Biochemist: A tryptophan sits beside a phenylalanine in a loop at this site on an ArsR family transcriptional regulator from a Candidatus Bathyarchaeota archaeon.

The target is: MLKILFGDNALTKILDFFLENRFWDYTKTDVAREAEVSRVQLYRVWPILEKLRIVKPSRKIGATVLYKANTESPIFKKLSELALEIASKAHEETIKEEEKVAVPVEA

The starting minibinder is: MSELERAKDLLRKAESEKKFDSSAVQLIASQAVGTAEDDLELMRVYVRILVRIMRRQPALRDKILRALKEIANAPGGREGRAVVEEVLREAAAQ

Co-folded model of the target and the binder:
């Protein structure tokens, strides 16, 4: 959702990932893979996400730290509100595609 | 504007001919998980949005069913499971 307003870049990809996946925790490697950003791009962006408290450490497995969305953060909450508003206003596609795909994949 | 009022606005749009994409579905599902223990009314509205989208957009059915399972199975989400089941029963009765 934020990509629609601010453009499709590493920051908006990672922000949208955490807005869409606040339930689970992830390694940085998982975040890079799922958000479709390079690890270099992720490391460049990551410090600002921590500084603004958008993400937080969740748990540690061995030497690896897992992170999750910081849903208590005022900044994260405002980003969520903005993303929902963008989702509410998007009028881009027709319903015809759904009817075509509704013919099921038979087992 | 309260989160509940905003969610109800989104529900009205989900009942219209507005088309939603996968990203919007995932965002709404994520919000539902975040509210589960604190505000069951708000969670119910989010779940209703997802079910309405699923009825109008069959291409998103599998994604939405998976999201509903995640909401129902969220840690501390015992009441979330009941809400999901209630809304699904309502939709199936139609």

Structural biologist: Every structure and outcome here is computed, and none is measured. The starting design has no reliable pose. Each variant is compared with the incumbent, the best design so far.

Biochemist: What does E to R at binder position 70 do?

Structural biologist: E70, in helix 4, has no defined contacts. The mutation is expected to enhance affinity and is kept. R70 only grazes target W24, which hardly explains the gain.

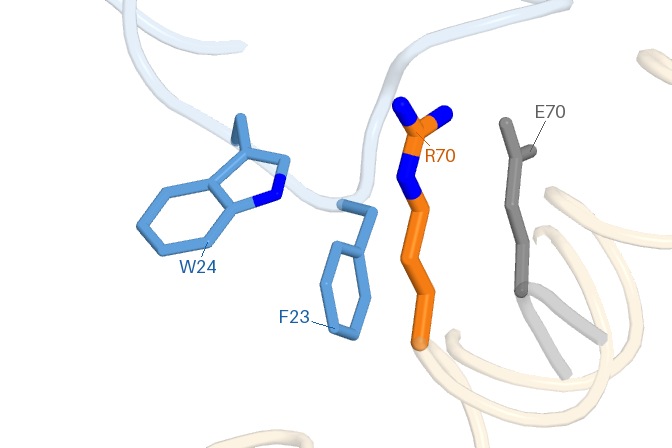
E to R at position 70 near target F23 and W24, with the old side chain gray, the new orange and target residues blue. Each close-up shows one of several predicted models, with close polar atoms joined by dashes; the text goes by what most predictions agree on, which may be fewer bonds.

Biochemist: And Q to H at position 31, with A to I at position 74?

Structural biologist: Q31, in helix 2, hydrogen-bonds to target R22 and lies against it and L84; loop residue A74 touches target F23. Predicted binding is improved, so both stay. The partners are the same, though either larger side chain may fit them more snugly.

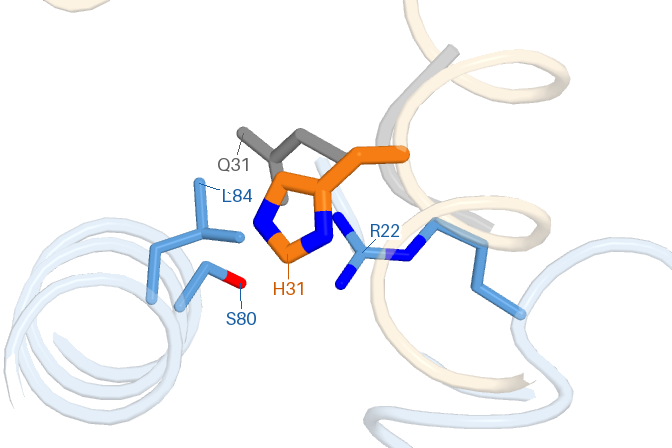
Q to H at position 31, with target R22, S80 and L84.

Biochemist: What about K to E at position 13, K to R at 19 and H to Q at 31?

Structural biologist: K13, in helix 1, hydrogen-bonds to target S88 and salt-bridges to E92. Loop residue K19 brushes H91 and E93, and H31 bonds to R22. The variant is predicted to impair binding. R19 gains contacts with H91 and I95, but Q31 lacks the R22 bond and E13 the salt bridge. Reversing the charge near E92 plausibly contributes.

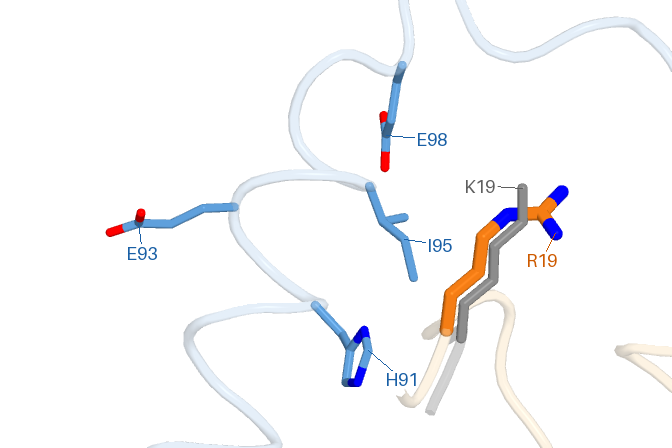
K to R at position 19, with target H91, E93, I95 and E98.

Biochemist: Take L to V at position 10, K to V at 19 and L to W at 27.

Structural biologist: L10 rests on target S88, K19 skims H91 and E93, and L27 nestles against M1, L19, A83 and L84. Predicted binding is sharply reduced, with no dependable pose. Tryptophan may overfill that hydrophobic patch, though either valine could share the blame.

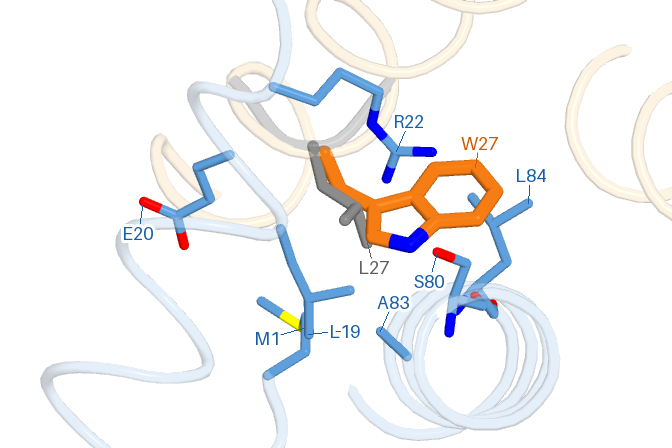
L to W at position 27, overlaid on the incumbent's pose, with target L19, A83 and L84.

Biochemist: How about R to K at position 6, K to L at 18 and D to M at 21?

Structural biologist: R6 salt-bridges to target E85, K18 hydrogen-bonds to the backbone of S88 and H91, and D21 leans on H91. This is predicted to be very harmful, and the pose becomes uncertain. Leucine cannot make lysine's side-chain bonds, which may be part of it.

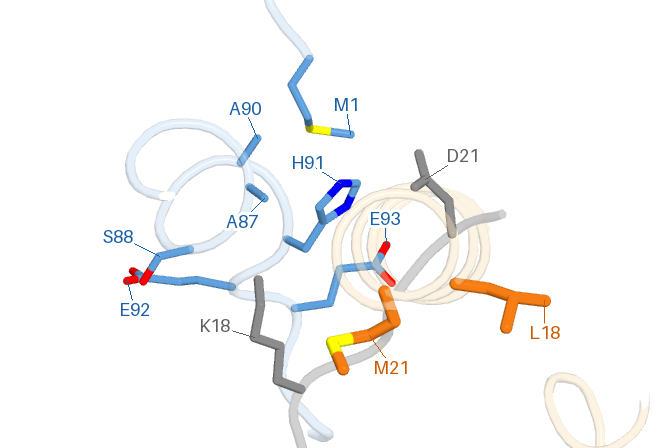
K to L at position 18 and D to M at 21, overlaid on the incumbent's pose, near target S88 and H91.

Biochemist: Suppose we take K to T at position 19, L to I at 27 and I to V at 74.

Structural biologist: K19 is peripheral, L27 fills the hydrophobic patch, and I74 meets target F23. The set is expected to reduce affinity. T19 stays marginal and I27 retains the patch, but V74 loses F23, perhaps for want of reach.

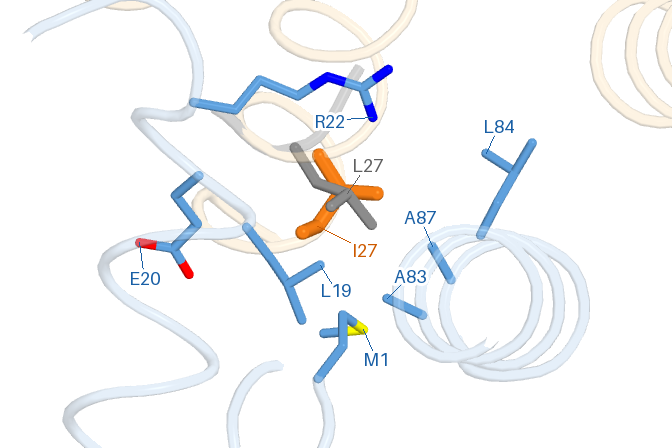
L to I at position 27, with target M1, L19, E20, A83 and L84.

Biochemist: What happens with K to Y at position 13 alone?

Structural biologist: K13 holds target S88 and E92. Replacing it is predicted to impair binding severely, leaving no trustworthy pose. A bulky neutral ring probably cannot substitute for a flexible positive side chain here.

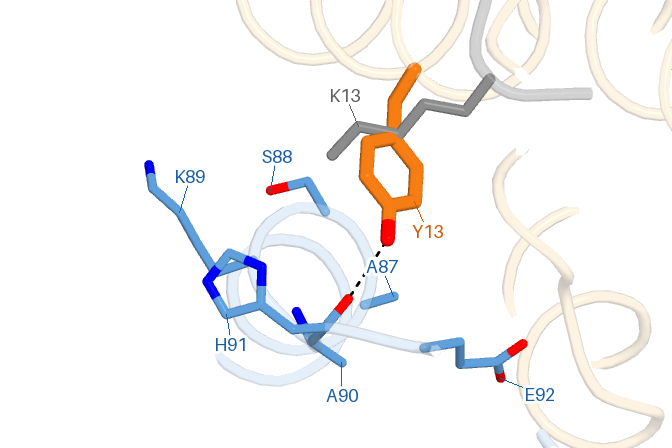
K to Y at position 13, near target S88 and E92.

Biochemist: And V to I at position 33?

Structural biologist: V33, in helix 2, contacts target F23. Predicted binding is essentially unchanged, and the incumbent stands. I33 meets the same ring, while the R6 salt bridge and binder D9's bond to S88 disappear for no evident reason.

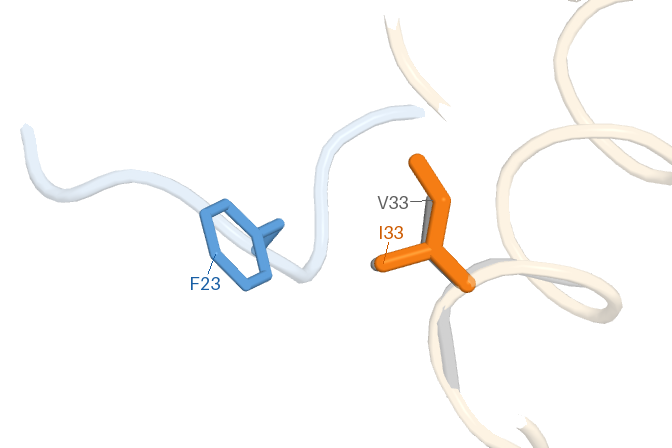
V to I at position 33, with target F23.

Biochemist: Consider K to N at position 19, A to V at 24 and P to A at 75.

Structural biologist: K19 lightly touches target H91 and E93, A24 grazes M1 and H91, and P75 sits on F23. Together the mutations are predicted to be harmful. N19 bonds to H91 and V24 reaches M1, but A75 leaves F23. Uncovering that ring may outweigh the gains.

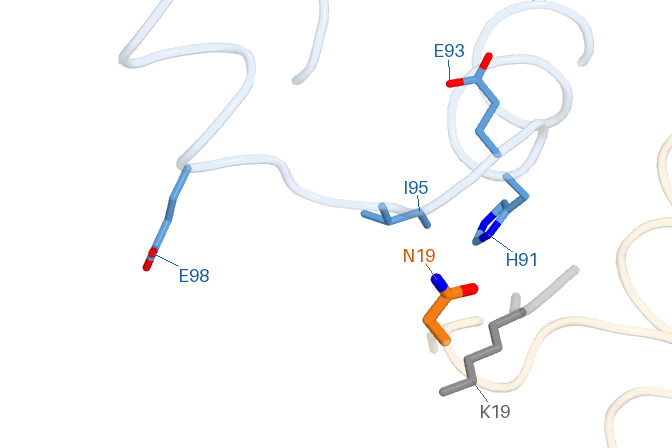
K to N at position 19, with target H91, E93, I95 and E98.

Biochemist: What of K to R at position 13, E to T at 17 and D to N at 21?

Structural biologist: K13 engages target S88 and E92, E17 touches I95, and D21 touches H91. The variant is predicted to be harmless but no better, so it is set aside. T17 bonds backbone to backbone with I95, and N21 bonds to H91. R13 sits near the like-charged K89 but preserves the E92 salt bridge, suggesting that either positive residue can serve.

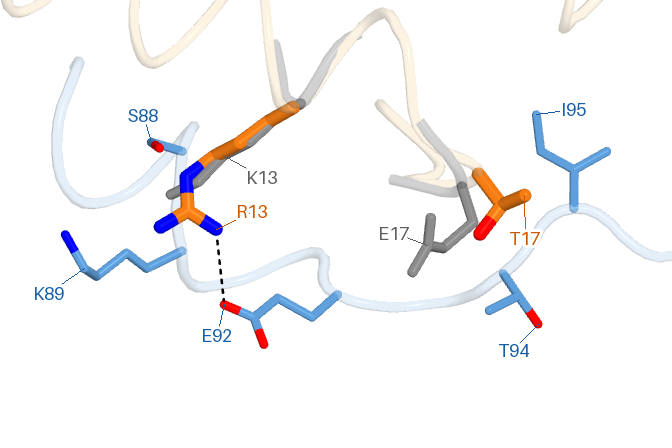
K to R at position 13 and E to T at 17, with the old binder overlaid on the new pose, near target S88, K89, E92 and I95.

Biochemist: How do M to R at position 1, R to I at 6 and V to I at 33 fare?

Structural biologist: M1 has no lasting contact, R6 pairs with target E85, and V33 touches F23. This variant is expected to enhance affinity greatly and becomes the incumbent. R1 takes over the E85 salt bridge and bonds to S88, despite nearby K89. I6 packs against L84 and E85, and L10 also reaches L84. Since I33 alone changes little, the gain probably comes from positions 1 and 6, which add hydrophobic cover while keeping the charge pair.

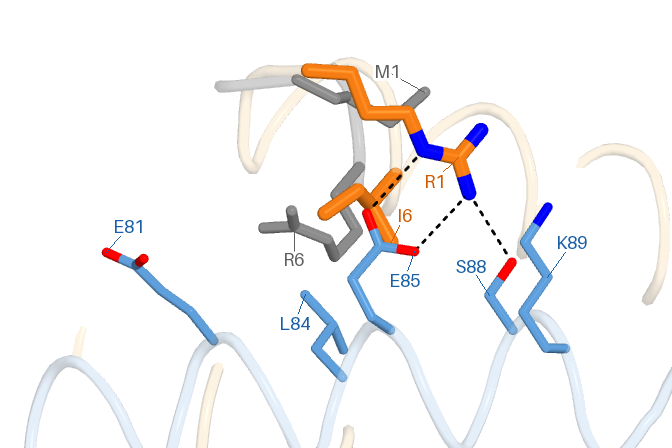
R to I at position 6 and M to R at 1, with target L84, E85, S88 and K89.

Biochemist: Then K to I at position 18, K to P at 19 and S to A at 30?

Structural biologist: K18 now only skirts the target's H91 loop, while K19 bonds to H91 through the backbone and touches I95. S30 hydrogen-bonds to R22 and the backbone of L19. Predicted binding is reduced. I18 meets H91 and I95, P19 shifts to E98, and A30 merely rests on R22. Losing serine's hydroxyl or the backbone NH at 19 could explain it.

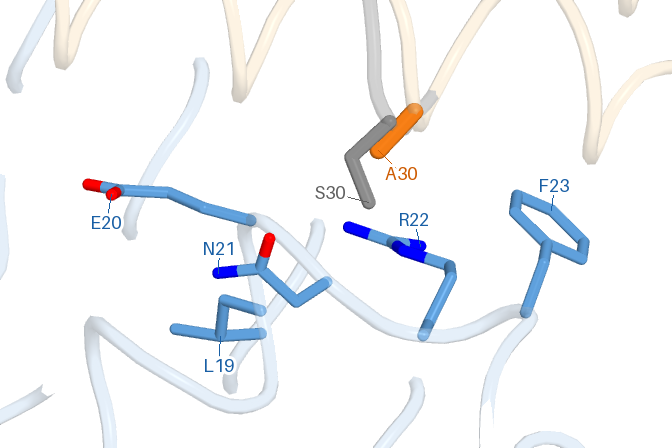
S to A at position 30, with target L19, E20 and R22.

Biochemist: And K to L at position 18, S to E at 30 and I to M at 33?

Structural biologist: K18 is loosely engaged, S30 bonds to target L19 and R22, and I33 touches F23. The combination is predicted to impair binding. L18 meets H91 and M33 keeps F23. E30 bonds to R22's backbone but loses L19, and may be uncomfortable beside the acidic E20.

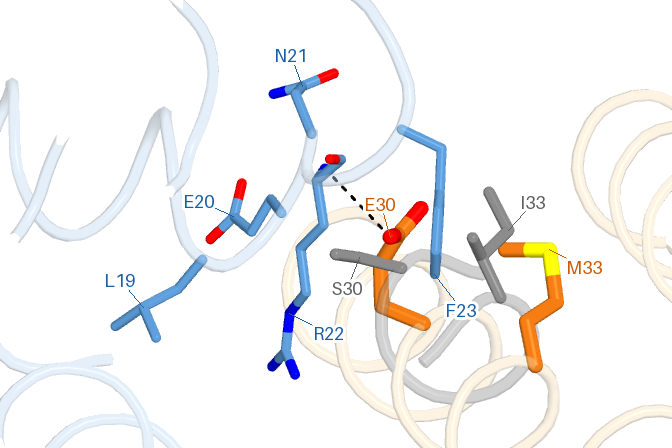
S to E at position 30 and I to M at 33, with target L19, E20, R22 and F23.

Biochemist: What about L to Y at position 10, F to Q at 20 and S to E at 23?

Structural biologist: L10 covers target L84 and S88, F20 brushes H91, and S23 hydrogen-bonds to E20. These are expected to reduce affinity substantially. Q20 bonds to T94, but Y10 trades L84 for H91 and E23 loses the E20 bond. Lost packing and charge repulsion are both plausible causes.

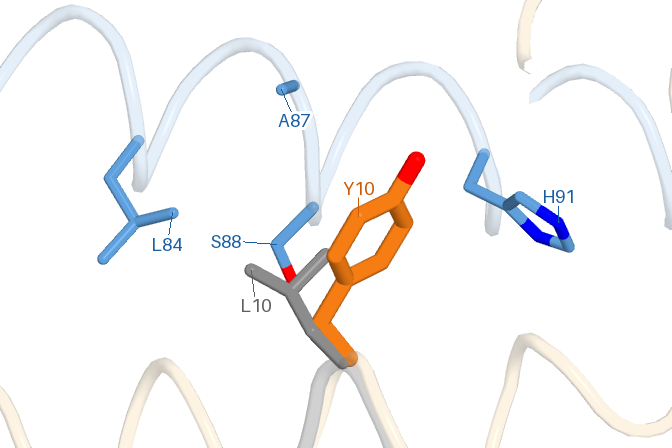
L to Y at position 10, with target L84, A87, S88 and H91.

Biochemist: Take K to E at position 18 with S to D at 30.

Structural biologist: K18 lies near target E92 and E93, and S30 bonds to L19 and R22 beside E20. The pair is predicted to be highly harmful, and no convincing pose emerges. Both mutations put acids near acids, so repulsion is a reasonable inference.

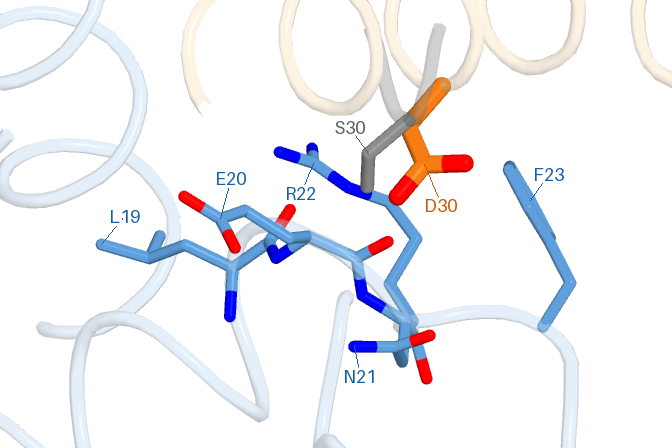
S to D at position 30, near target L19, E20 and R22.

Biochemist: And K to R at position 8, Q to N at 26 and I to L at 28?

Structural biologist: Only Q26 steadily touches the target, at E20. Predicted binding is improved, and all three are carried forward. N26 keeps E20, R8 and L28 stay off the interface, and K13 gains a bond to H91's backbone. The mutated residues' contacts don't account for the gain.

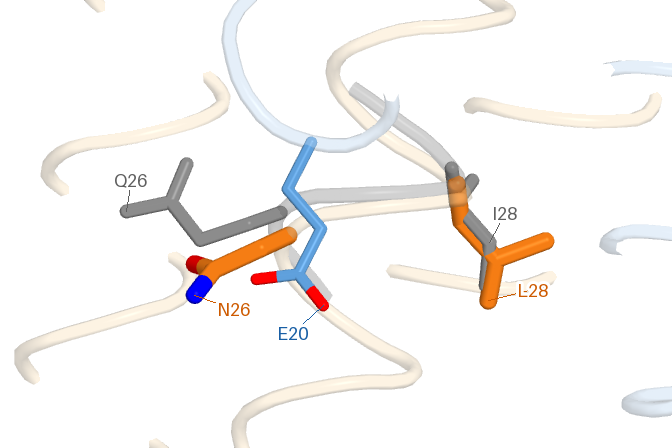
Q to N at position 26 and I to L at 28, with target E20.

Biochemist: What does Y to F at position 46 do?

Structural biologist: Y46, in helix 3, lies against target L84. Predicted binding is about the same, so tyrosine stays. F46 keeps that contact, suggesting the hydroxyl is dispensable.

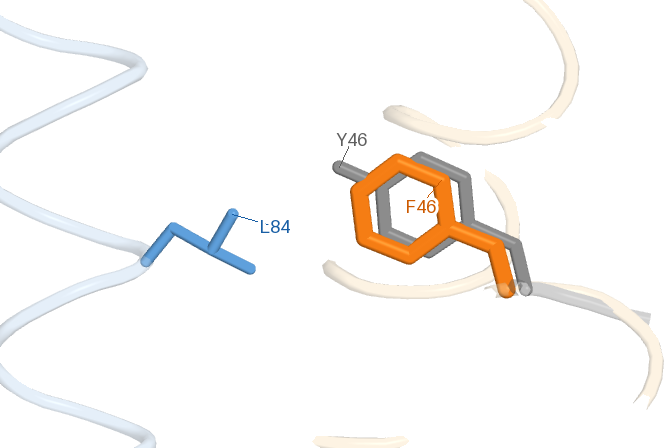
Y to F at position 46, with target L84.

Biochemist: Which design is best overall?

Structural biologist: The incumbent, whose predicted binding is far better than the start's, with a well-defined interface. It carries R1, I6, R8, N26, L28, H31, I33, R70 and I74.

Its sequence is: RSELEIARDLLRKAESEKKFDSSAVNLLASHAIGTAEDDLELMRVYVRILVRIMRRQPALRDKILRALKRIANIPGGREGRAVVEEVLREAAAQ

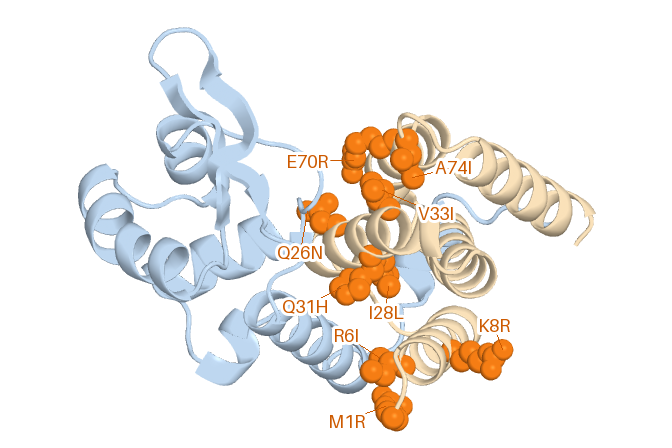
The final complex, target pale blue and binder pale orange, with side chains that differ from the start as orange spheres.

Biochemist: So what does this target want?

Structural biologist: The predictions favor medium-sized hydrophobic side chains at binder positions 6 and 10 over target L84, with an aromatic ring at 46. They favor leucine at 27 against L19 and A83, and a hydrophobic residue at 33 on F23. Positive charges belong at 1 and 13, facing E85 and E92, while lysines at 18 and 19 follow the loop beyond H91. Serines at 23 and 30 and histidine at 31 supply hydrogen bonds around E20 and R22, and R70 rests on W24.

They disfavor tyrosine at 13. Less certainly, because those mutations come in groups, they argue against large rings at 10 and 27, smaller residues at 74 and 75, and acids at 13, 18, 23 and 30.